Q: What surface does this 76-residue minibinder cover on its target, a Crp/Fnr family transcriptional regulator from Flavobacteriia?

Target: MEDSNAFEITLNEAYGQLFAYIRRNVTLTKEDEAPLRERFQLRKLSKKQFFLQEGQKAIEHAYVVQGCMRVYYQDQKMQEHVLYFGFKDWWVGDLGSFDDEAPTRLNIQAMDDTWLLVFDRKGIEELFLLIPALESLFRRMAQRTLSVLQKRLFLTVSASAEERYLALLERYPSIEQLVPQYQIASYLGIMPESLSRLKKQMIAKVRQQQ

Starting binder: SMADDVLAAVNRAKKGAPPEEILKQLSAIAEKYLAGTDKLKDKKAFRKSQSSKSLWGVVDTKGEMLVLVQEYLAEQ

Structure prediction before any mutation:
């Protein structure tokens, strides 16, 4: 195949993006870069490939260099419940697992060709000792994720599907360009046809108000 | 179980309980069943640490709760 136009990311470009992301959030010295290079490895996933599947040990985690991941649970009826999406500059993995031998309940799957910088629990724990600012970064990411989950829990029990959809668009302004409609419906906890009907009703409401 | 406690909260929400009361109830359930801590000697000290591990444990528990809430509401 002479497909020289295929998108590729070099290892140096990936590290540059990682270091820039970290520096936007916490202090990272030049000397901190080598320990990070040693513990983060570039991996590409094709569309639909899994980074992590339910039942596996969640040893590996990843930073998303480019692409789109979804993190989801399956219920006993085999329905998929999307917890969050992972786009450029997002972090994915079962980061709350404290028992390396416990099987994960998460599924983490590429929704499009995705490039990751992959690290493991041992590596990140060593980095927290070497670069304490990274623990602060991961703590702040958890705080943001908790805030989002708390809002979603509140809206799920108290708000219309329209309100939940608008909140999603505020958080992920480009989501409809990146994610199929049925995945958006899963995130909102509604059926795909309900999402389609909702969007038609919102368009009609806007026209009436004009 | 967490599922039973979540179902009770969802049923109260369906009957019109104020959303802030439901959120408080769900938060208490999350604390009771905090994921990954069933083998810890002192769950309260772990929560107070506000470490990355502690906060991501809460994320896991609240994610599981969200799945249960969505499931119970979708069965309507």
């Amino acid at each position: 195949m002479e497909d020289s136009n295929a998108f590729e990311i070099t290892l140096n470009e990936a590290y540059g993006q990682l270091f820039a992301y970290i520096r936007r959030n916490v202090t990272l010295t030049k000397e901190d870069e080598a320990p990070l290079r040693e513990r983060f490895q570039l991996r590409k996933l094709s569309k639909k490939q899994f980074f992590l599947q339910e039942g596996q040990k969640a040893i590996e985690h990843a930073y998303v260099v480019q692409g789109c991941m979804r993190v989801y649970y399956q219920d006993q009826k085999m329905q998929e419940h999307v917890l969050y999406f992972g786009f450029k500059d997002w972090w994915v993995g079962d980061l709350g697992s404290f028992d390396d031998e416990a099987p994960t309940r998460l599924n983490i799957q590429a929704m499009d060709d995705t490039w990751l910088l992959v690290f493991d629990r041992k590596g990140i724990e060593e980095l927290f000792l070497l670069i304490p600012a990274l623990e602060s970064l991961f703590r702040r990411m958890a705080q943001r994720t908790l805030s989002v989950l708390q809002k979603r829990l509140f809206l799920t029990v108290s708000a219309s599907a329209e309100e939940r959809y608008l909140a999603l668009l505020e958080r992920y302004p480009s989501i409809e360009q990146l994610v199929p409609q049925y995945q958006i419906a899963s995130y909102l906890g509604i059926m795909p046809e309900s999402l389609s009907r909702l969007k038609k009703q919102m368009i009609a409401k806007v026209r009436q108000q004009q | 179980s967490m599922a039973d406690d979540v179902l009770a909260a969802v049923n109260r929400a369906k009957k019109g309980a104020p959303p802030e009361e439901i959120l408080k109830q769900l938060s208490a359930i999350a604390e009771k069943y905090l994921a990954g801590t069933d083998k810890l000697k002192d769950k309260k000290a772990f929560r107070k640490s506000q470490s990355s591990k502690s906060l991501w444990g809460v994320v896991d528990t609240k994610g599981e709760m969200l799945v249960l809430v969505q499931e119970y509401l979708a069965e309507q």

A: Its fourth helix lies along a target helix bearing Ala142, Leu146, Leu149 and Leu153, a nonpolar strip with charged residues nearby. All structures and outcomes here are computed rather than measured. Each trial modifies the best design so far, called the reference. Substitutions are always in the binder, and the residues they contact are the target's.

Q: Binder Asp60 sits near the like-charged Asp94, and Gln70 hydrogen-bonds to the Tyr187 backbone. Do D60A and Q70F improve binding?

A: No, predicted binding is far worse, with no reliable placement. Losing the hydrogen bond may outweigh any relief of repulsion, but neither substitution is isolated.

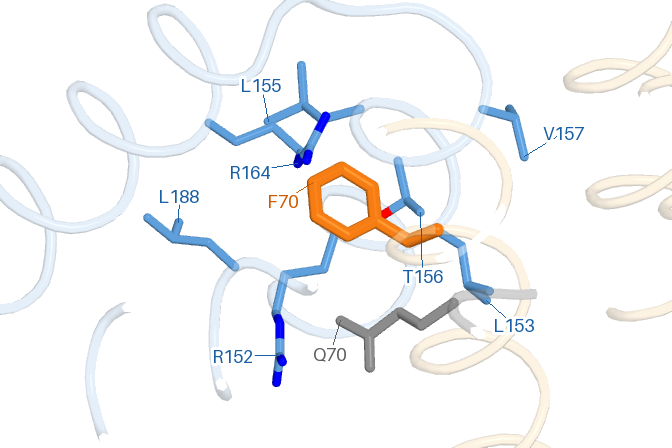
Q70F overlaid on the reference pose near target Arg152 and Thr156, with the old side chain gray, the new orange and target residues blue. Here and below, any dashes link polar atoms that lie close in one sampled model; the text counts only contacts that most of the models share.

Q: Binder Ser52 makes a backbone hydrogen bond with Glu135, and Leu66 rests against Arg152 and Leu153. How would you classify S52P with L66I?

A: Strongly affinity-reducing in the prediction, without a dependable pose. Proline lacks a backbone NH and may disturb that bond.

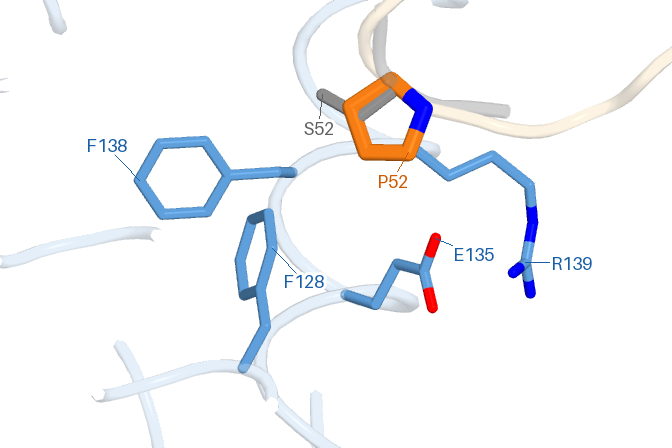
S52P beside target Glu135, Phe138 and Arg139.

Q: Does binding fall with P19M, E20Q, L55F and Q70N? Binder Pro19 meets Ser158, Glu20 has no steady partner, Leu55 contacts Arg139, Ala142 and Gln143, and Gln70 bonds to Tyr187.

A: Yes, it is predicted to fall sharply, leaving the pose uncertain. Phenylalanine may be too bulky for the leucine's site.

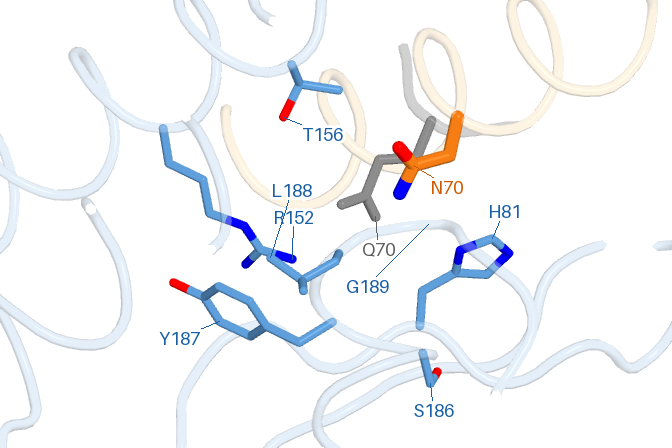
Q70N near target Tyr187 and Gly189.

Q: Binder Lys53 pairs with Glu125, Val59 and Leu66 cover the nonpolar strip, and Glu71 adjoins Asp75. Do K53T, V59S, L66P and E71D weaken or strengthen the grip?

A: They greatly weaken the modelled grip, and no clear pose emerges. Proline probably distorts the helix, while serine gives up nonpolar contact.

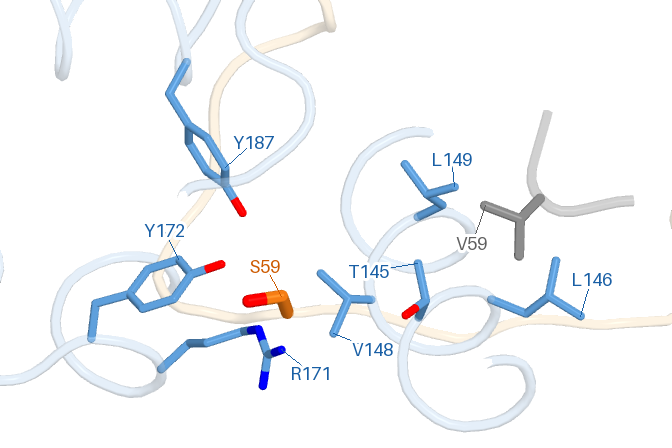
V59S overlaid on the reference pose, with target Thr145, Leu146 and Leu149.

Q: Characterise L55E with L66E, replacing the leucines against target Ala142 and Leu153, respectively.

A: Severely impaired predicted binding, with no settled placement. Burying carboxylates against a nonpolar surface is probably costly.

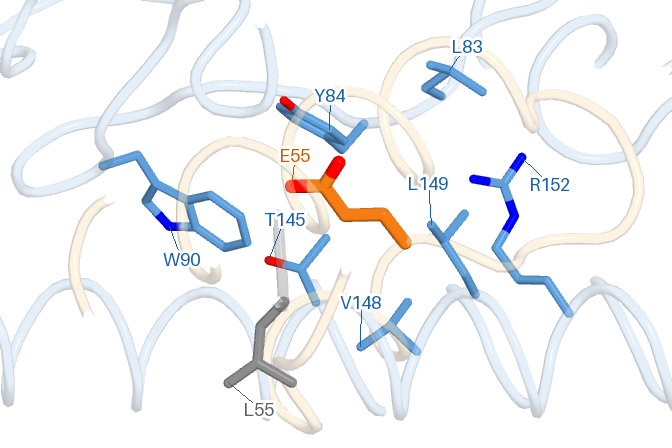
L55E overlaid on the reference pose, with target Thr145, Val148 and Leu149.

Q: Binder Leu26 grazes Leu153, Ala35 grazes Phe98, Phe46 leans on Phe98, and Val58 meets Leu146. Do L26I, A35P, F46G and V58I help?

A: No, computed binding is much worse and the pose unreliable. Proline and glycine within helices may destabilise the binder's own fold.

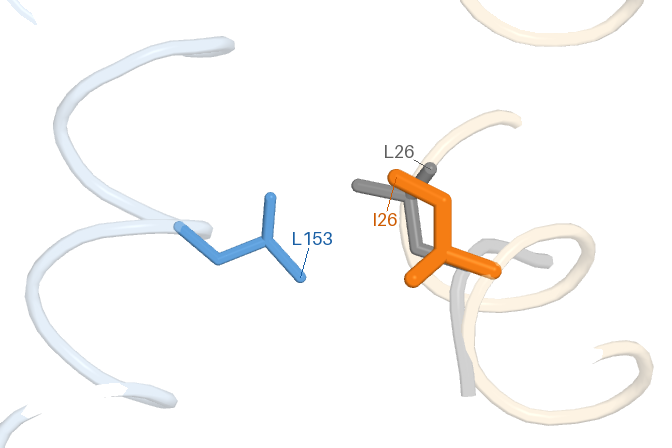
L26I beside target Leu153.

Q: Classify S54N, L55Y, V67R and E71D. Binder Ser54 lacks a steady partner, Leu55 sits on Ala142, Val67 touches Tyr73 and His81, and Glu71 adjoins Asp75.

A: Strongly affinity-reducing, by prediction. There is no trustworthy pose, but tyrosine and arginine could crowd sites that held smaller aliphatic groups.

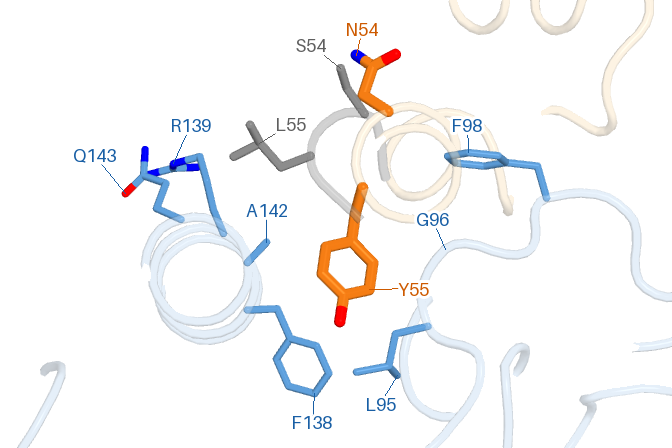
L55Y and S54N overlaid on the reference pose near target Arg139, Ala142 and Gln143.

Q: Binder Gln50 brushes Arg139, Ser52 bonds to Glu135, Gly63 skims Leu83 and Leu149, and Glu64 pairs with Arg105. Does binding drop with Q50Y, S52G, G63L and E64P?

A: Yes, steeply in the prediction, with placement unresolved. Proline removes the salt-bridging carboxylate and probably kinks the main binding helix.

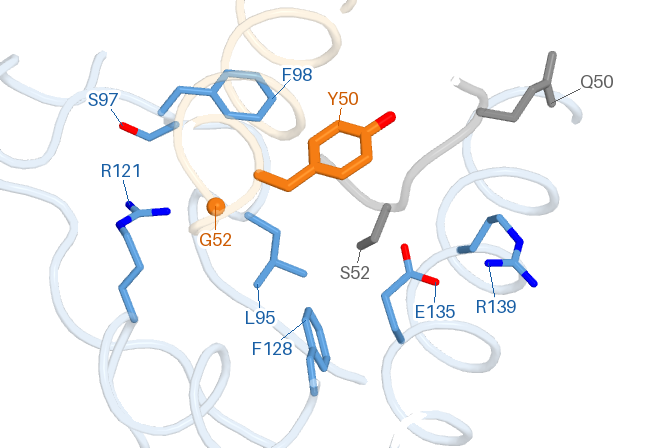
Q50Y and S52G overlaid on the reference pose near target Phe98, Glu135 and Arg139.

Q: Binder Trp56 nestles among Leu95, Met141, Ala142 and Thr145, while Ser52, Asp60 and Glu71 face acidic residues. What do S52H, W56H, D60F and E71H do to the grip?

A: They are expected to weaken it greatly. With no credible pose, contacts cannot explain why.

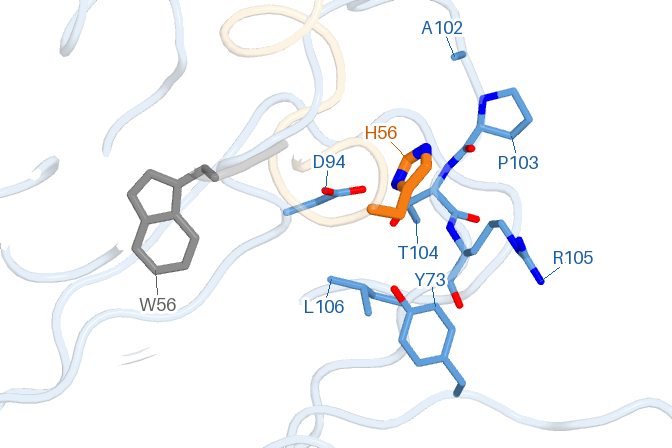
W56H overlaid on the reference pose, with target Asp94, Arg105 and Leu106.

Q: Characterise E20K, K62L, Q70R and E71R. Binder Glu20 has no steady partner, Lys62 skims the strip, Gln70 bonds to Tyr187, and Glu71 faces Asp75.

A: Impaired predicted binding, in a shifted pose. Leu62 meets Leu149 and Gln150, and Arg71 forms a salt bridge with Asp75. Arg70 bonds to the Ser186 and Tyr187 backbones but approaches the positive Arg152. That repulsion, with contacts lost elsewhere, may cancel the gains.

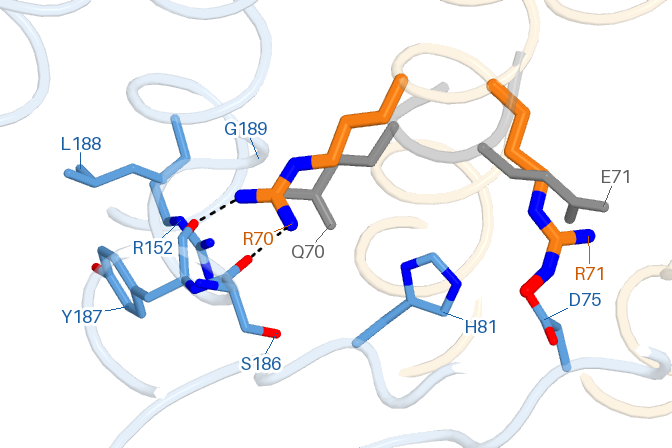
Q70R and E71R near target Asp75, Arg152 and Tyr187.

Q: Binder Ile22 touches Val157, Leu55 touches Ala142, and Asp60 and Glu71 each face an aspartate. Is binding better with I22W, L55V, D60S and E71Q?

A: No, it is predicted to be far worse, without a firm pose. Disturbed packing at 22 or 55 may outweigh removing the like charges.

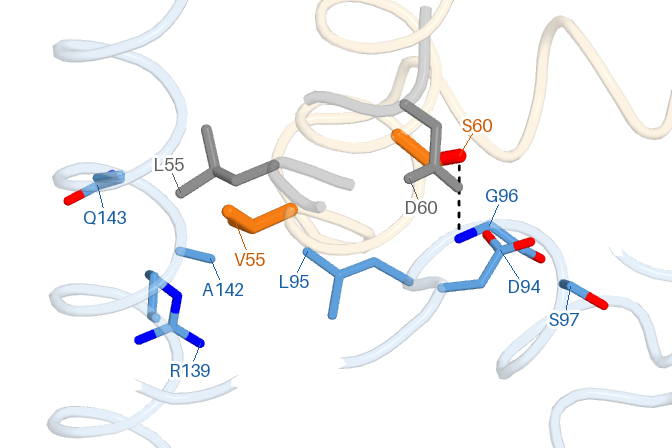
D60S and L55V near target Asp94, Arg139 and Ala142.

Q: Binder Leu23 grazes Gln150, and Ser52 bonds to Glu135. How do L23V and S52V classify?

A: As strongly reducing computed affinity, with no convincing placement, so the start remains the reference. Branched valine may fit poorly where serine sat.

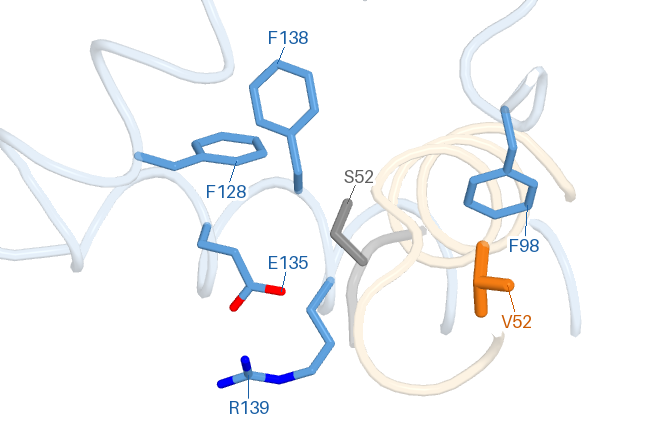
S52V overlaid on the reference pose beside target Glu135, Phe138 and Arg139.

Q: Does binding decline with N11R, L23E, K62Y and V67L? Binder Asn11 has no steady partner, Leu23 grazes Gln150, Lys62 skims the strip, and Val67 touches Tyr73 and His81.

A: No, predicted binding rises, and all four enter the reference. Tyr62 lies against Leu146, Gln150 and Leu153, Glu23 meets Phe154, Leu67 keeps Tyr73, and Arg11 stays free. Binder Val10, Ala13 and Leu26 gather around target Val157, while binder Ser52 loses its hydrogen bond, so that bond appears dispensable here. The aromatic ring plausibly covers the strip better than lysine, though its contribution is not isolated.

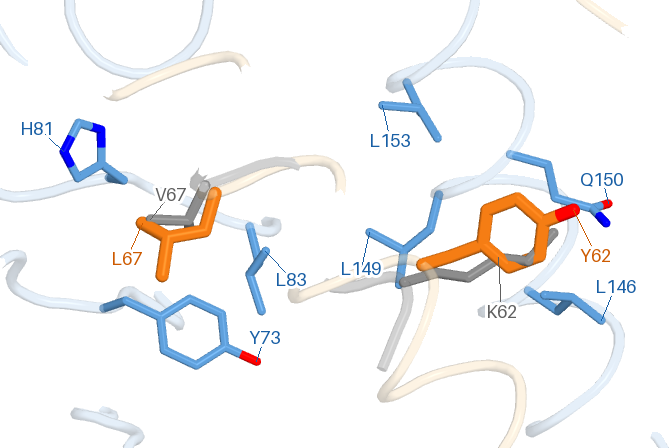
K62Y and V67L with target Tyr73, Leu146, Gln150 and Leu153.

Q: Binder Glu23 now rests on Phe154, and Gly63 only brushes Leu83 and Leu149. Do E23Y and G63T loosen or tighten the grip?

A: They tighten the modelled grip, and both carry forward. Tyr23 stays against Phe154, and Thr63 reaches Leu83. A ring probably suits phenylalanine better than a carboxylate does, and threonine may fill a gap left by glycine. Either could account for the gain.

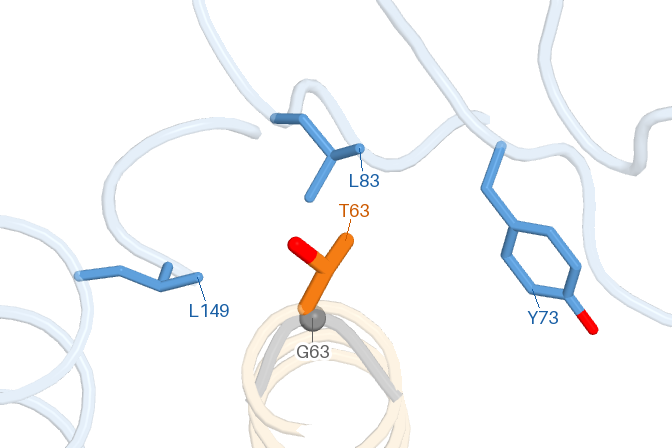
G63T among target Tyr73, Leu83 and Leu149.

Q: Characterise V10M with E71Y, where binder Val10 touches Val157 and Glu71 adjoins Asp75.

A: Predicted binding is impaired, so neither is kept. Both new residues retain those partners, but binder Ala13 loses Val157, and Pro19 and Ile22 lose Phe154. The longer methionine may nudge the first two helices out of place.

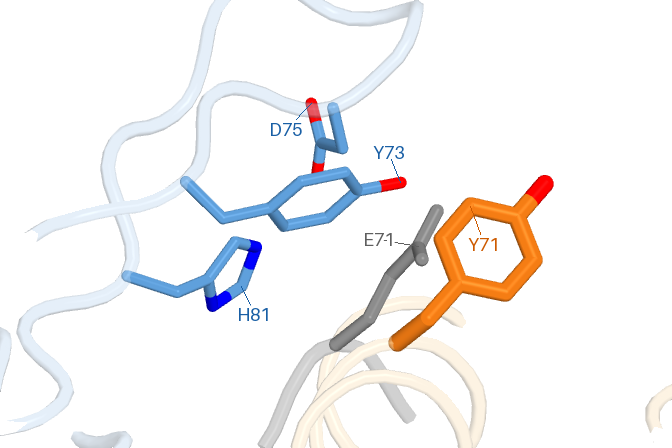
E71Y near target Tyr73, Asp75 and His81.

Q: Binder Lys39 grazes Phe98, Thr63 meets Leu83, Leu67 covers target Tyr73 and Leu83, and binder Leu73 brushes Thr156. Do K39L, T63A, L67D and L73E improve binding?

A: No, computed binding is far worse, and the reference stands. In a shifted pose, Ala63 keeps Leu83, while Leu39 and Glu73 have no steady partners. Asp67 hydrogen-bonds to target Tyr73 and touches His81 but leaves Leu83. That bond probably cannot repay placing a charge on a nonpolar patch.

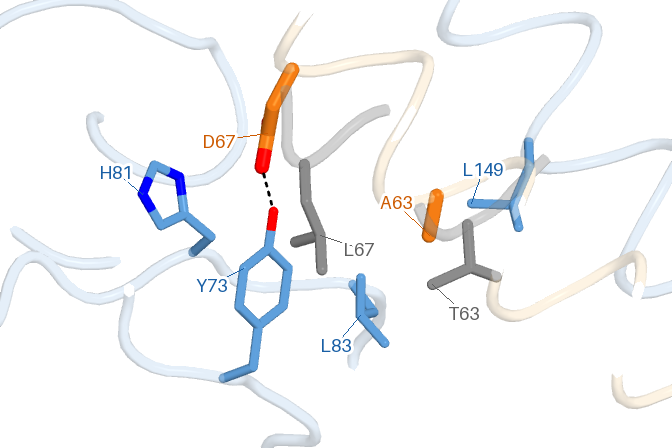
L67D and T63A near target Tyr73, His81 and Leu83.

Q: Classify W56K, T61I, Y62F and L67I. Binder Trp56 sits between Leu95 and the target helix, Thr61 lacks a steady partner, Tyr62 hydrogen-bonds to Gln150, and Leu67 covers Tyr73 and Leu83.

A: Affinity-reducing in the prediction, so none is kept. Lys56 pairs with Asp100 but gives up most of tryptophan's packing. Phe62 keeps its packing without the hydrogen bond, Ile67 holds Tyr73 but loses Leu83, and Ile61 stays free. The salt bridge apparently does not offset these losses.

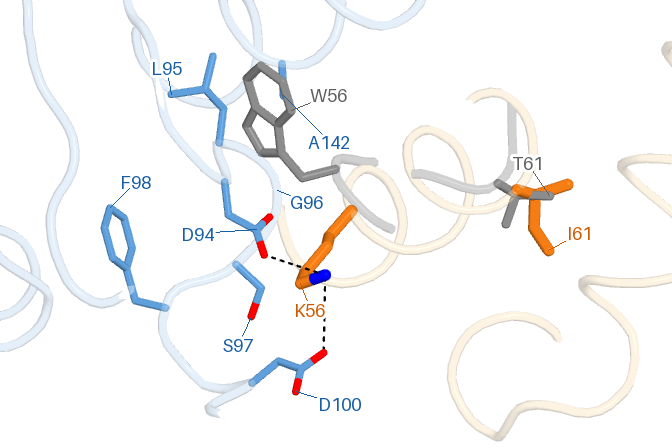
W56K and T61I with target Leu95, Gly96 and Asp100.

Q: Binder Gln50 brushes Arg139, Trp56 contacts Leu95 and the target helix, Leu66 touches Arg152, Leu153 and Thr156, and Gln70 bonds to Tyr187. Does binding go down with Q50W, W56A, L66N and Q70F?

A: No, it is predicted to go up, and this becomes the reference. The pose shifts, with Phe70 settling among Tyr73, His81, Leu83 and Arg152. Asn66 touches Leu83 and hydrogen-bonds to the Leu149 and Leu153 backbones. Ala56 keeps Leu95, and Trp50 only grazes Arg139.

Q70F also appears in the first trial, with a large predicted loss, so its surroundings seem to matter. Perhaps shrinking position 56 lets the helix reseat and accommodate the ring, but no single substitution can take the credit.

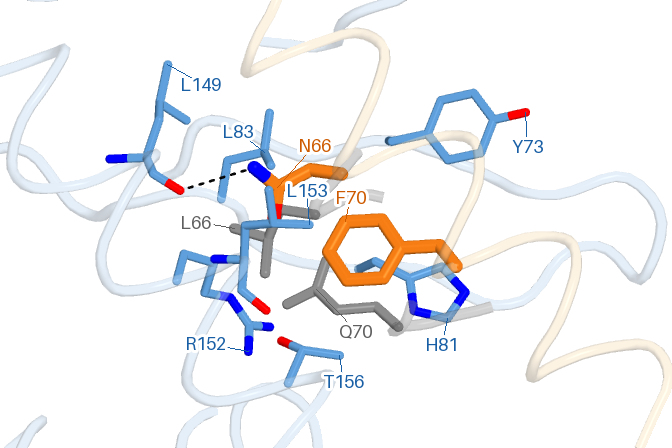
Q70F and L66N among target Tyr73, His81, Leu83, Arg152 and Leu153.

Q: Which design is best overall?

A: This reference, with a confident modelled interface and far better predicted binding than the start. It carries N11R, L23Y, Q50W, W56A, K62Y, G63T, L66N, V67L and Q70F.

Final binder: SMADDVLAAVRRAKKGAPPEEIYKQLSAIAEKYLAGTDKLKDKKAFRKSWSSKSLAGVVDTYTEMNLLVFEYLAEQ

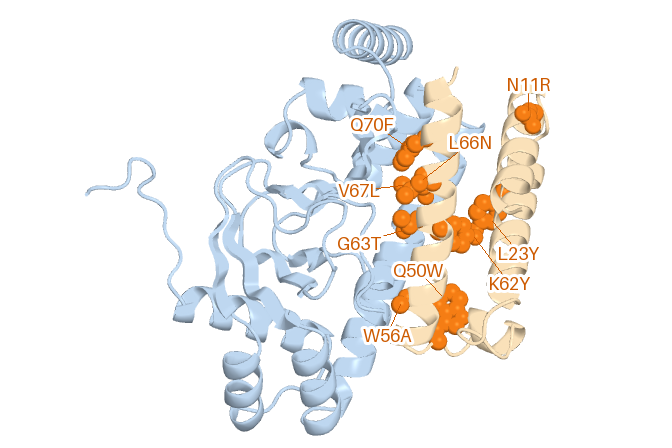
The final complex, with the target pale blue, the binder pale orange and side chains that differ from the start as orange spheres.

Q: What does this target want from a binder?

A: The predictions favor broad, mostly nonpolar coverage of the target helix. Binder Leu55 covers Ala142, Val58 and Val59 cover Leu146, and Tyr62 spans Leu146 to Leu153. Further along, binder Pro19 and an aromatic residue at 23 meet Phe154, while aliphatic residues at 10, 13, 26 and 69 surround Val157.

On the neighbouring patch of target Tyr73, His81, Leu83 and Leu106, they favor threonine at 63, leucine at 67 and phenylalanine at 70, accompanied by a small residue at 56 against Leu95. Polar groups fit where they have partners: binder Glu64 with Arg105, Asn66 with the target helix backbone, and Glu71 with Tyr73 and Gln76.

They disfavor new prolines within helices and charges at 55, 66 or 67. Every trial replacing binder Ser52, Leu55, Asp60 or Glu71 also lowers predicted binding, so removing an apparent charge clash is no guarantee of a gain. Because all substitutions come in groups, these preferences remain inferences about combinations.